# Reading a Nanobody Interface, One Mutation at a Time

The target is a PARP-type domain-containing protein from the fungus *Aspergillus*; the chain shown may be only one domain of it. The binder is a nanobody, a single antibody domain that grips mainly with three loops: CDR1, CDR2 and CDR3. Numbering simply counts along each chain shown, not by an antibody scheme.

Target sequence: MPSYRLEQASTGRAGCQNKECKDEKVKIAKGELRLGTWVDTERIQAFFWRHWGCVTPRIIASLNENLGDDDEKDYEQLDGFEDLTPENQEKVKKALEQGHVDDKEWKGDIEMNRPGKNGFRKRGSKKKTAAAEVCLTITTM

Starting nanobody: EVQLVESGGGLVQTGDSLRLSCAASGSLDEYPIMAWFRQAPGKQRELVARVTRRDRAKYADFAKVRFTISRDTAKQTVYLQMSSLRPEDTAVYYCAVVHKMRPYWGQGTQVTVSS

The site combines two kinds of surface. One is acidic: E65, then the loop carrying D69, D70, D71, E72 and D74, with E82 further along. The other is largely nonpolar: M1, Y4, L63, L67 and L78, with the polar N66 and Q77 among them. In the starting design, CDR2 offers several arginines and a lysine to the acids, while CDR1 and CDR3 cover much of the rest.

All structures here are predicted, and every change in binding is a computer model's score of those predictions, not a laboratory measurement. The starting design is the first reference. Each mutant is compared with the current reference and replaces it only if it ranks better.

## CDR2 and the acidic loop

What happens with R to Y at position 54, in the binder's CDR2? Predicted affinity is lower, and the reference stays. R54 lies against the target's D69; Y54 lies against D70 instead. Elsewhere, the binder's R50 and K58 both lose their salt bridges with E65. A likely reason is charge: tyrosine has no positive charge to offer this acidic loop.

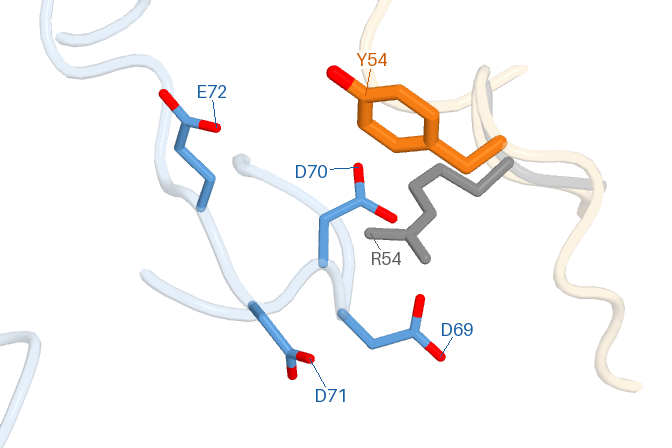
R to Y at position 54, near target residues D69, D70, D71 and E72, with the old side chain in gray, the new one in orange and the target's residues in blue. In every panel, a dashed line is a polar contact in that particular model; the text follows the consensus of the predictions, so the two can differ.

## CDR1 and CDR3 beside M1 and N66

Now two mutations together: what do I to G at position 33 (CDR1) and V to L at position 98 (CDR3) do? Predicted binding is greatly reduced, so the reference is kept. Before, I33 sits against the target's N66 and G68, and V98 against M1. Afterwards the model gives no dependable placement for either residue. Glycine removes the nonpolar side chain at 33, which may contribute, but the pair cannot be separated.

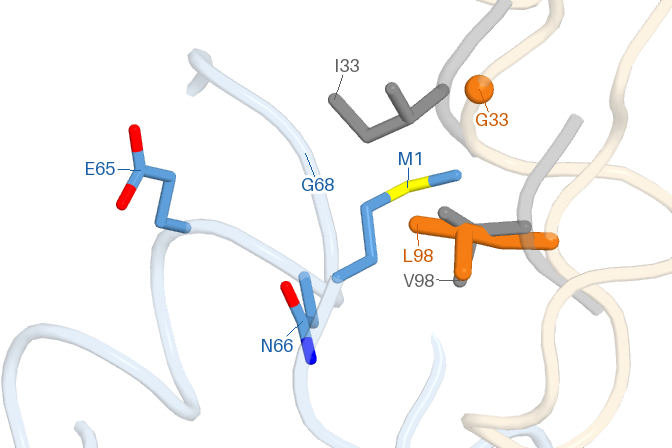
I to G at position 33 and V to L at position 98, with target residues M1, E65, N66 and G68.

Does R to K at position 102, in CDR3, keep the binding, given that both side chains are positive? Predicted affinity drops, and the reference stands. R102 only grazes the target's S3 and D79, and K102 only S3. The binder's K58 also loses its salt bridge with E65, which may matter more than the slight change at 102 itself, though the contacts do not settle it.

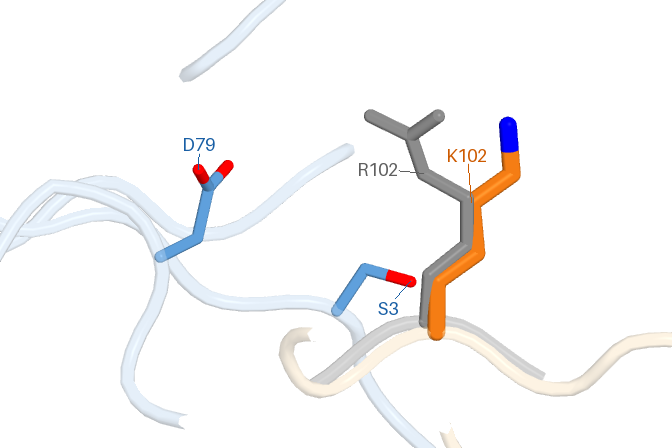
R to K at position 102, with target residues S3 and D79.

## CDR2 and CDR1 around G68

What if R becomes Y at position 53 in CDR2? Predicted binding is much reduced, and the reference remains. R53 forms a salt bridge with the target's D74; for Y53 the model finds no reliable position. As tyrosine is neutral, it cannot replace that charge pairing, which probably counts against it.

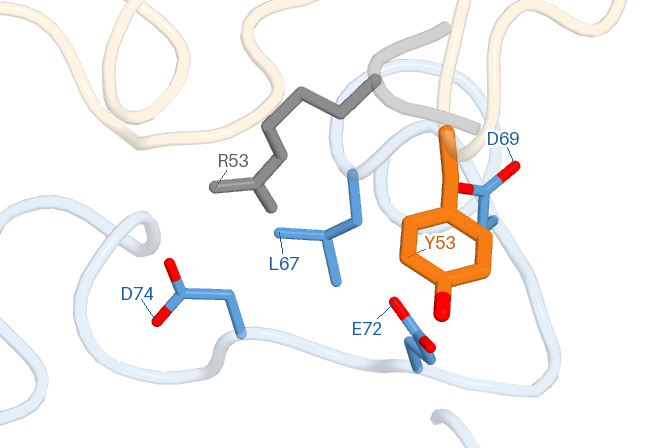
R to Y at position 53, laid onto the earlier design's pose, with target residues L67, D69, E72 and D74.

And I to L at position 33, in CDR1? Predicted affinity is higher, so this mutant becomes the new reference. I33 touches the target's N66 and G68, while L33 touches only N66. The two side chains match in size and polarity, and the contact list gets shorter, so the contacts do not explain the gain.

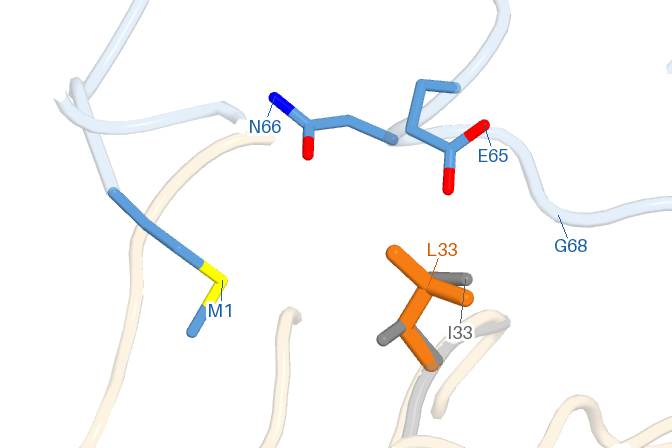
I to L at position 33, with target residues M1, E65, N66 and G68.

Can position 33 take L to Y while position 54 goes from R to K? Predicted binding falls sharply, and the reference is unchanged. Y33 in fact touches more of the target: M1 and E65 as well as N66. K54 keeps contact with D70 but loses R54's contact with D69 and its salt bridge with D71, a bridge the binder's R56 now makes. T52 also loses its hydrogen bond to D69. These losses among the polar contacts may outweigh the gains, but neither mutation can be blamed alone.

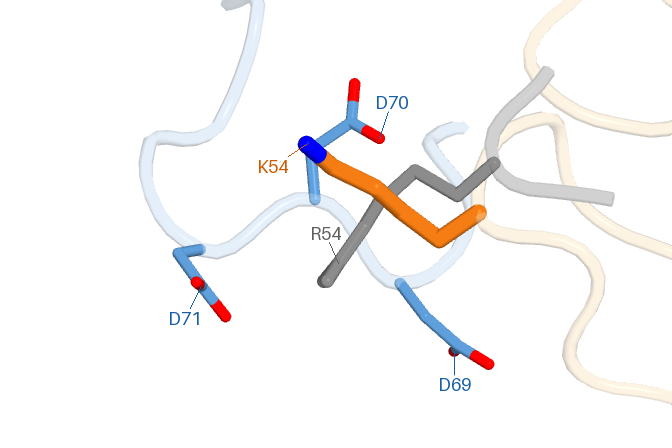
R to K at position 54, with target residues D69, D70 and D71.

## G68 and the start of the target chain

What do T to N at position 52 (CDR2) and P to T at position 103 (CDR3) do together? Predicted binding is improved, and the double mutant becomes the reference. T52 hydrogen-bonds to the target's D69; N52's side chain bonds instead to the backbone of G68. P103 rests on M1 and S3, whereas T103 touches M1 and its side chain hydrogen-bonds to M1's backbone. Nearby salt bridges rearrange too: R50 gains one with D69, and R54 switches from D71 to D70. The new hydrogen bonds may help, but this mutant does not show which mutation deserves the credit.

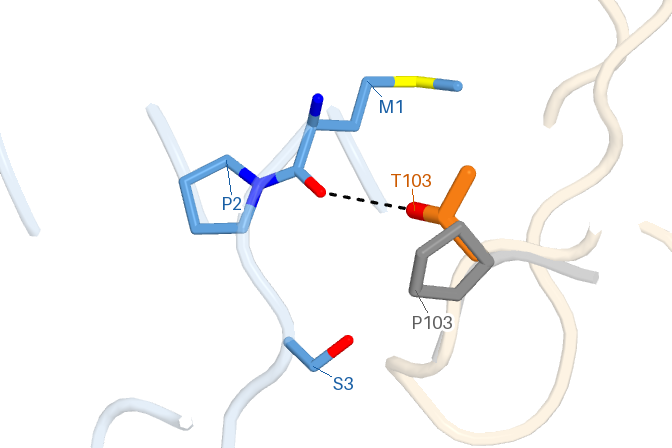
P to T at position 103, with target residues M1, P2 and S3.

What if position 52 alone goes back, N to T, with T103 kept? Predicted affinity is much lower, so N52 stays in the reference. T52 still touches the target's G68 but loses the hydrogen bond to its backbone. The binder's E30 also loses its backbone hydrogen bond to Q77. Asparagine's longer polar side chain probably suits this spot better, and the result supports N52 as a useful part of the previous pair.

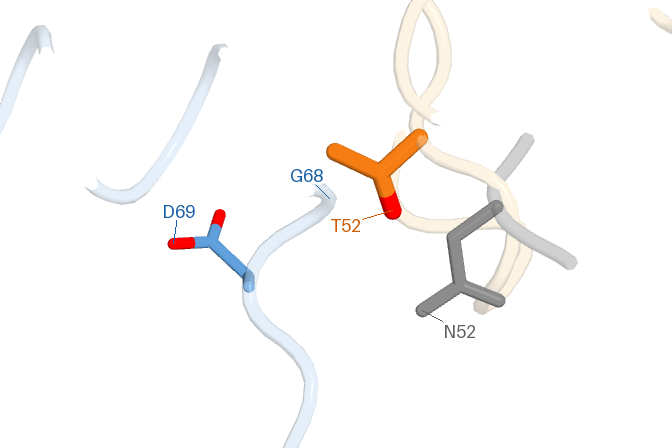
N to T at position 52, with target residues G68 and D69.

## The middle of CDR3 and its neighbors

How does M to Q at position 101, in CDR3, fare? Predicted binding is greatly reduced, and the reference holds. M101 lies among the target's Y4, L63, N66, L67 and L78, and its backbone hydrogen-bonds with the backbones of Y4 and Q77. With Q101, the model offers no trustworthy placement. A polar side chain is probably a poor match for mostly nonpolar surroundings.

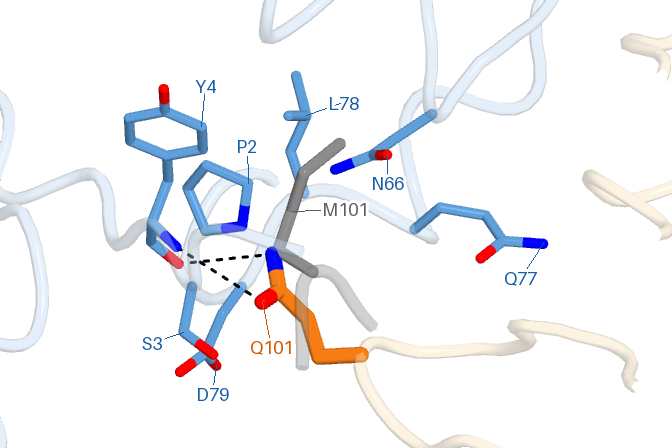
M to Q at position 101, with target residues P2, S3, Y4, N66, Q77, L78 and D79.

What does K to S at position 58, in CDR2, change? Predicted affinity falls a long way, and the reference is kept. K58 makes a salt bridge with the target's D69. Serine is uncharged and cannot, which is the likely reason, although S58 has no reliable predicted position to inspect.

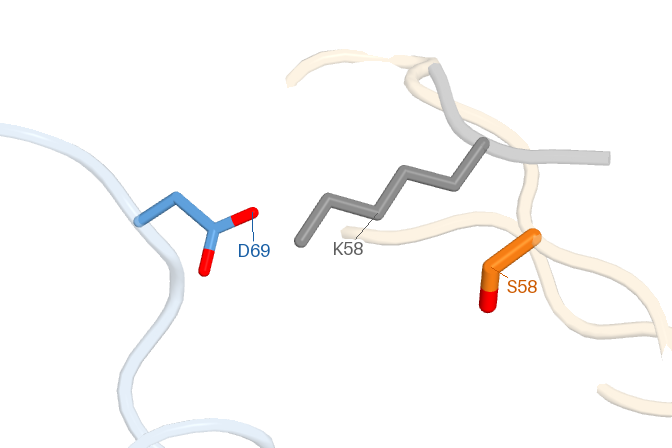
K to S at position 58, with target residue D69.

Is P to L at position 32, in CDR1, a harmless swap? By prediction it is not: binding is much reduced, and the reference stays. P32 sits against the target's L67 and Q77, but L32 cannot be placed with confidence. Both side chains are nonpolar, so polarity does not explain the loss, and the contacts leave the reason open.

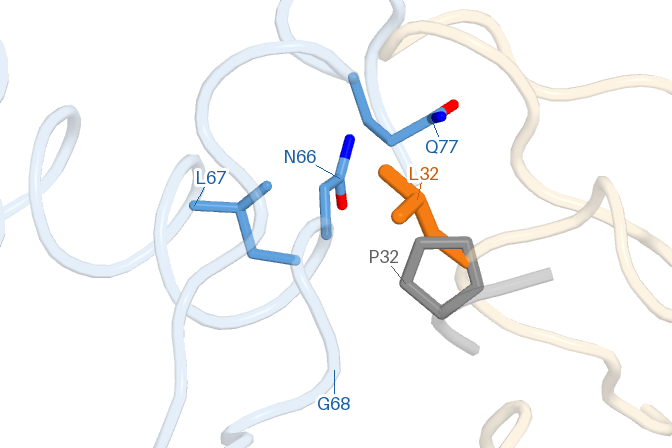
P to L at position 32, with target residues N66, L67, G68 and Q77.

What follows from L to V at position 33 together with M to R at position 101? Predicted affinity is much lower, and neither mutation is carried forward. In the reference, L33 touches the target's M1, and M101 has the nonpolar contacts and backbone bonds described above. Neither new residue has a dependable position. Placing a charge at 101 among nonpolar side chains is a plausible problem, but valine's share is unknown.

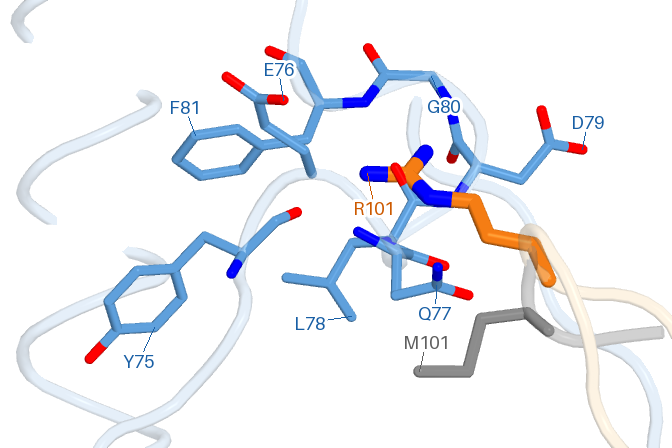
M to R at position 101, laid onto the earlier design's pose, with target residues Y75, E76, Q77, L78, D79, G80 and F81.

And M to E at position 101, on its own? Here too predicted binding is strongly reduced, leaving the reference as it was. The same M101 contacts are at stake, and E101 has no reliable placement. Like glutamine, glutamate is polar, so it probably suits these nonpolar neighbors poorly.

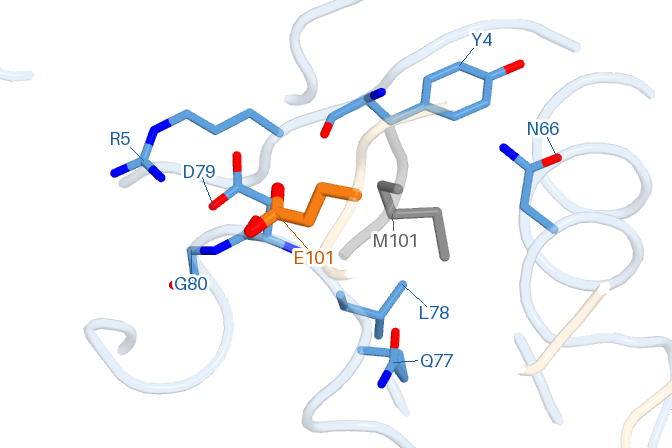
M to E at position 101, laid onto the earlier design's pose, with target residues Y4, R5, N66, Q77, L78, D79 and G80.

## The patch around M1

With N52 and T103 in place, what does L to I at position 33 do? Predicted affinity is lower, and L33 remains in the reference. I33 keeps contact with the target's M1 and adds G68. Elsewhere, though, E30 loses its backbone hydrogen bond to Q77, T103 loses contact with M1, and R53 trades its salt bridge with D74 for one with D70. Those losses may explain the drop. The result agrees with the earlier predicted gain from I to L.

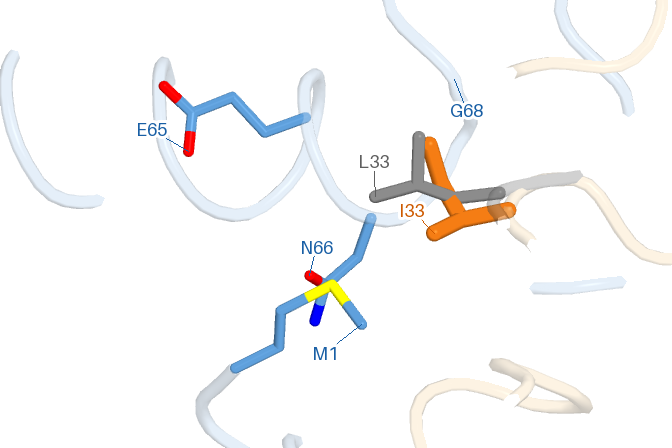
L to I at position 33, with target residues M1, E65, N66 and G68.

What if position 103 goes from T back to P, with N52 kept? Predicted binding is improved, and this mutant becomes the reference. T103's hydrogen bond to the backbone of the target's M1 disappears, but P103 touches both M1 and S3, and the binder's W105 now reaches M1 as well. Nonpolar contact with M1 may be worth more here than the hydrogen bond.

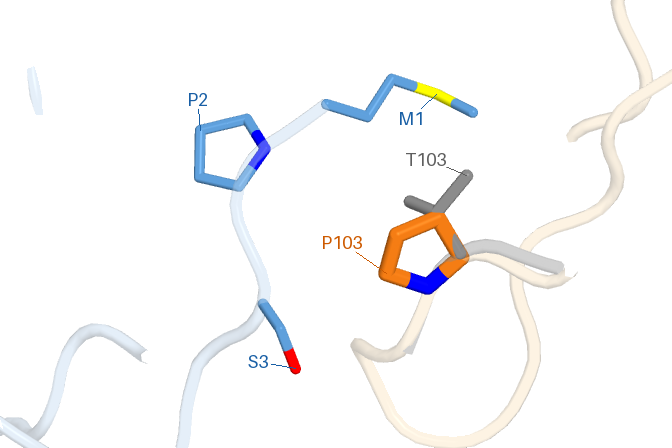
T to P at position 103, with target residues M1, P2 and S3.

Would a large aromatic help, with V to W at position 98 in CDR3? Predicted affinity is lower, and V98 stays. Both side chains touch the target's M1 and N66, so the direct contacts look alike. However, P103 loses its contact with M1, perhaps because the bulkier tryptophan disturbs its surroundings.

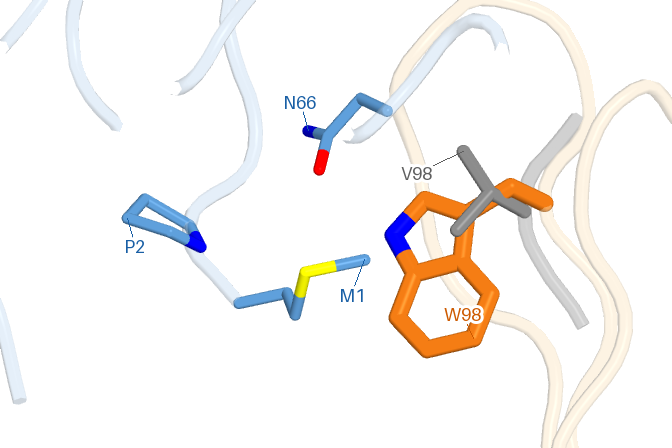
V to W at position 98, with target residues M1, P2 and N66.

## The whole interface

The best design overall is the mutant that restored P103. It differs from the starting nanobody at just two positions, L33 and N52, and its predicted affinity is much higher.

Final nanobody: EVQLVESGGGLVQTGDSLRLSCAASGSLDEYPLMAWFRQAPGKQRELVARVNRRDRAKYADFAKVRFTISRDTAKQTVYLQMSSLRPEDTAVYYCAVVHKMRPYWGQGTQVTVSS

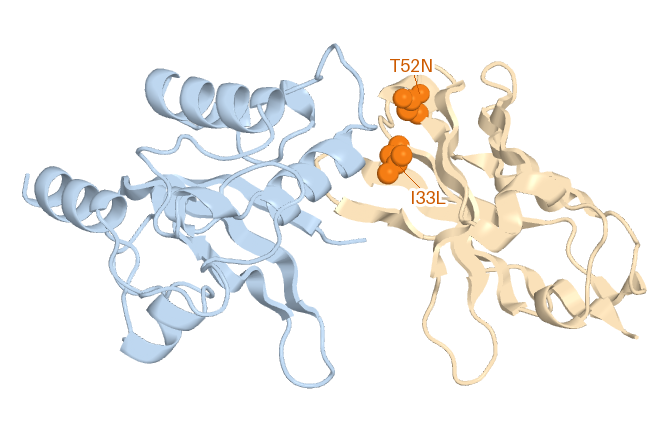
The whole final complex, with the target in pale blue, the binder in pale orange and the side chains that differ from the start as orange spheres.

## What this target wants from a binder

The predictions favor positive side chains in CDR2 facing the target's acids. R53 and K58 form salt bridges with D74 and D69, and neutral replacements at 53, 54 and 58 all lower predicted affinity. Lysine at 54 was tried only alongside another mutation, so its own effect is unknown. Position 52 favors asparagine, whose side chain bonds to the backbone of G68.

In the middle of CDR3, the predictions favor a nonpolar side chain at 101, where methionine meets Y4, L63, L67 and L78. Glutamine and glutamate are both poor there, and arginine fails in company with another mutation. Around M1, they favor proline over threonine at 103 and valine over tryptophan at 98. In CDR1, leucine beats isoleucine at 33 in both directions, and proline beats leucine at 32, though the contacts explain neither preference well.

What to avoid, then, is removing positive charge near the acidic loop, putting polar groups at 101, and assuming that a bigger side chain or a longer contact list means higher predicted affinity.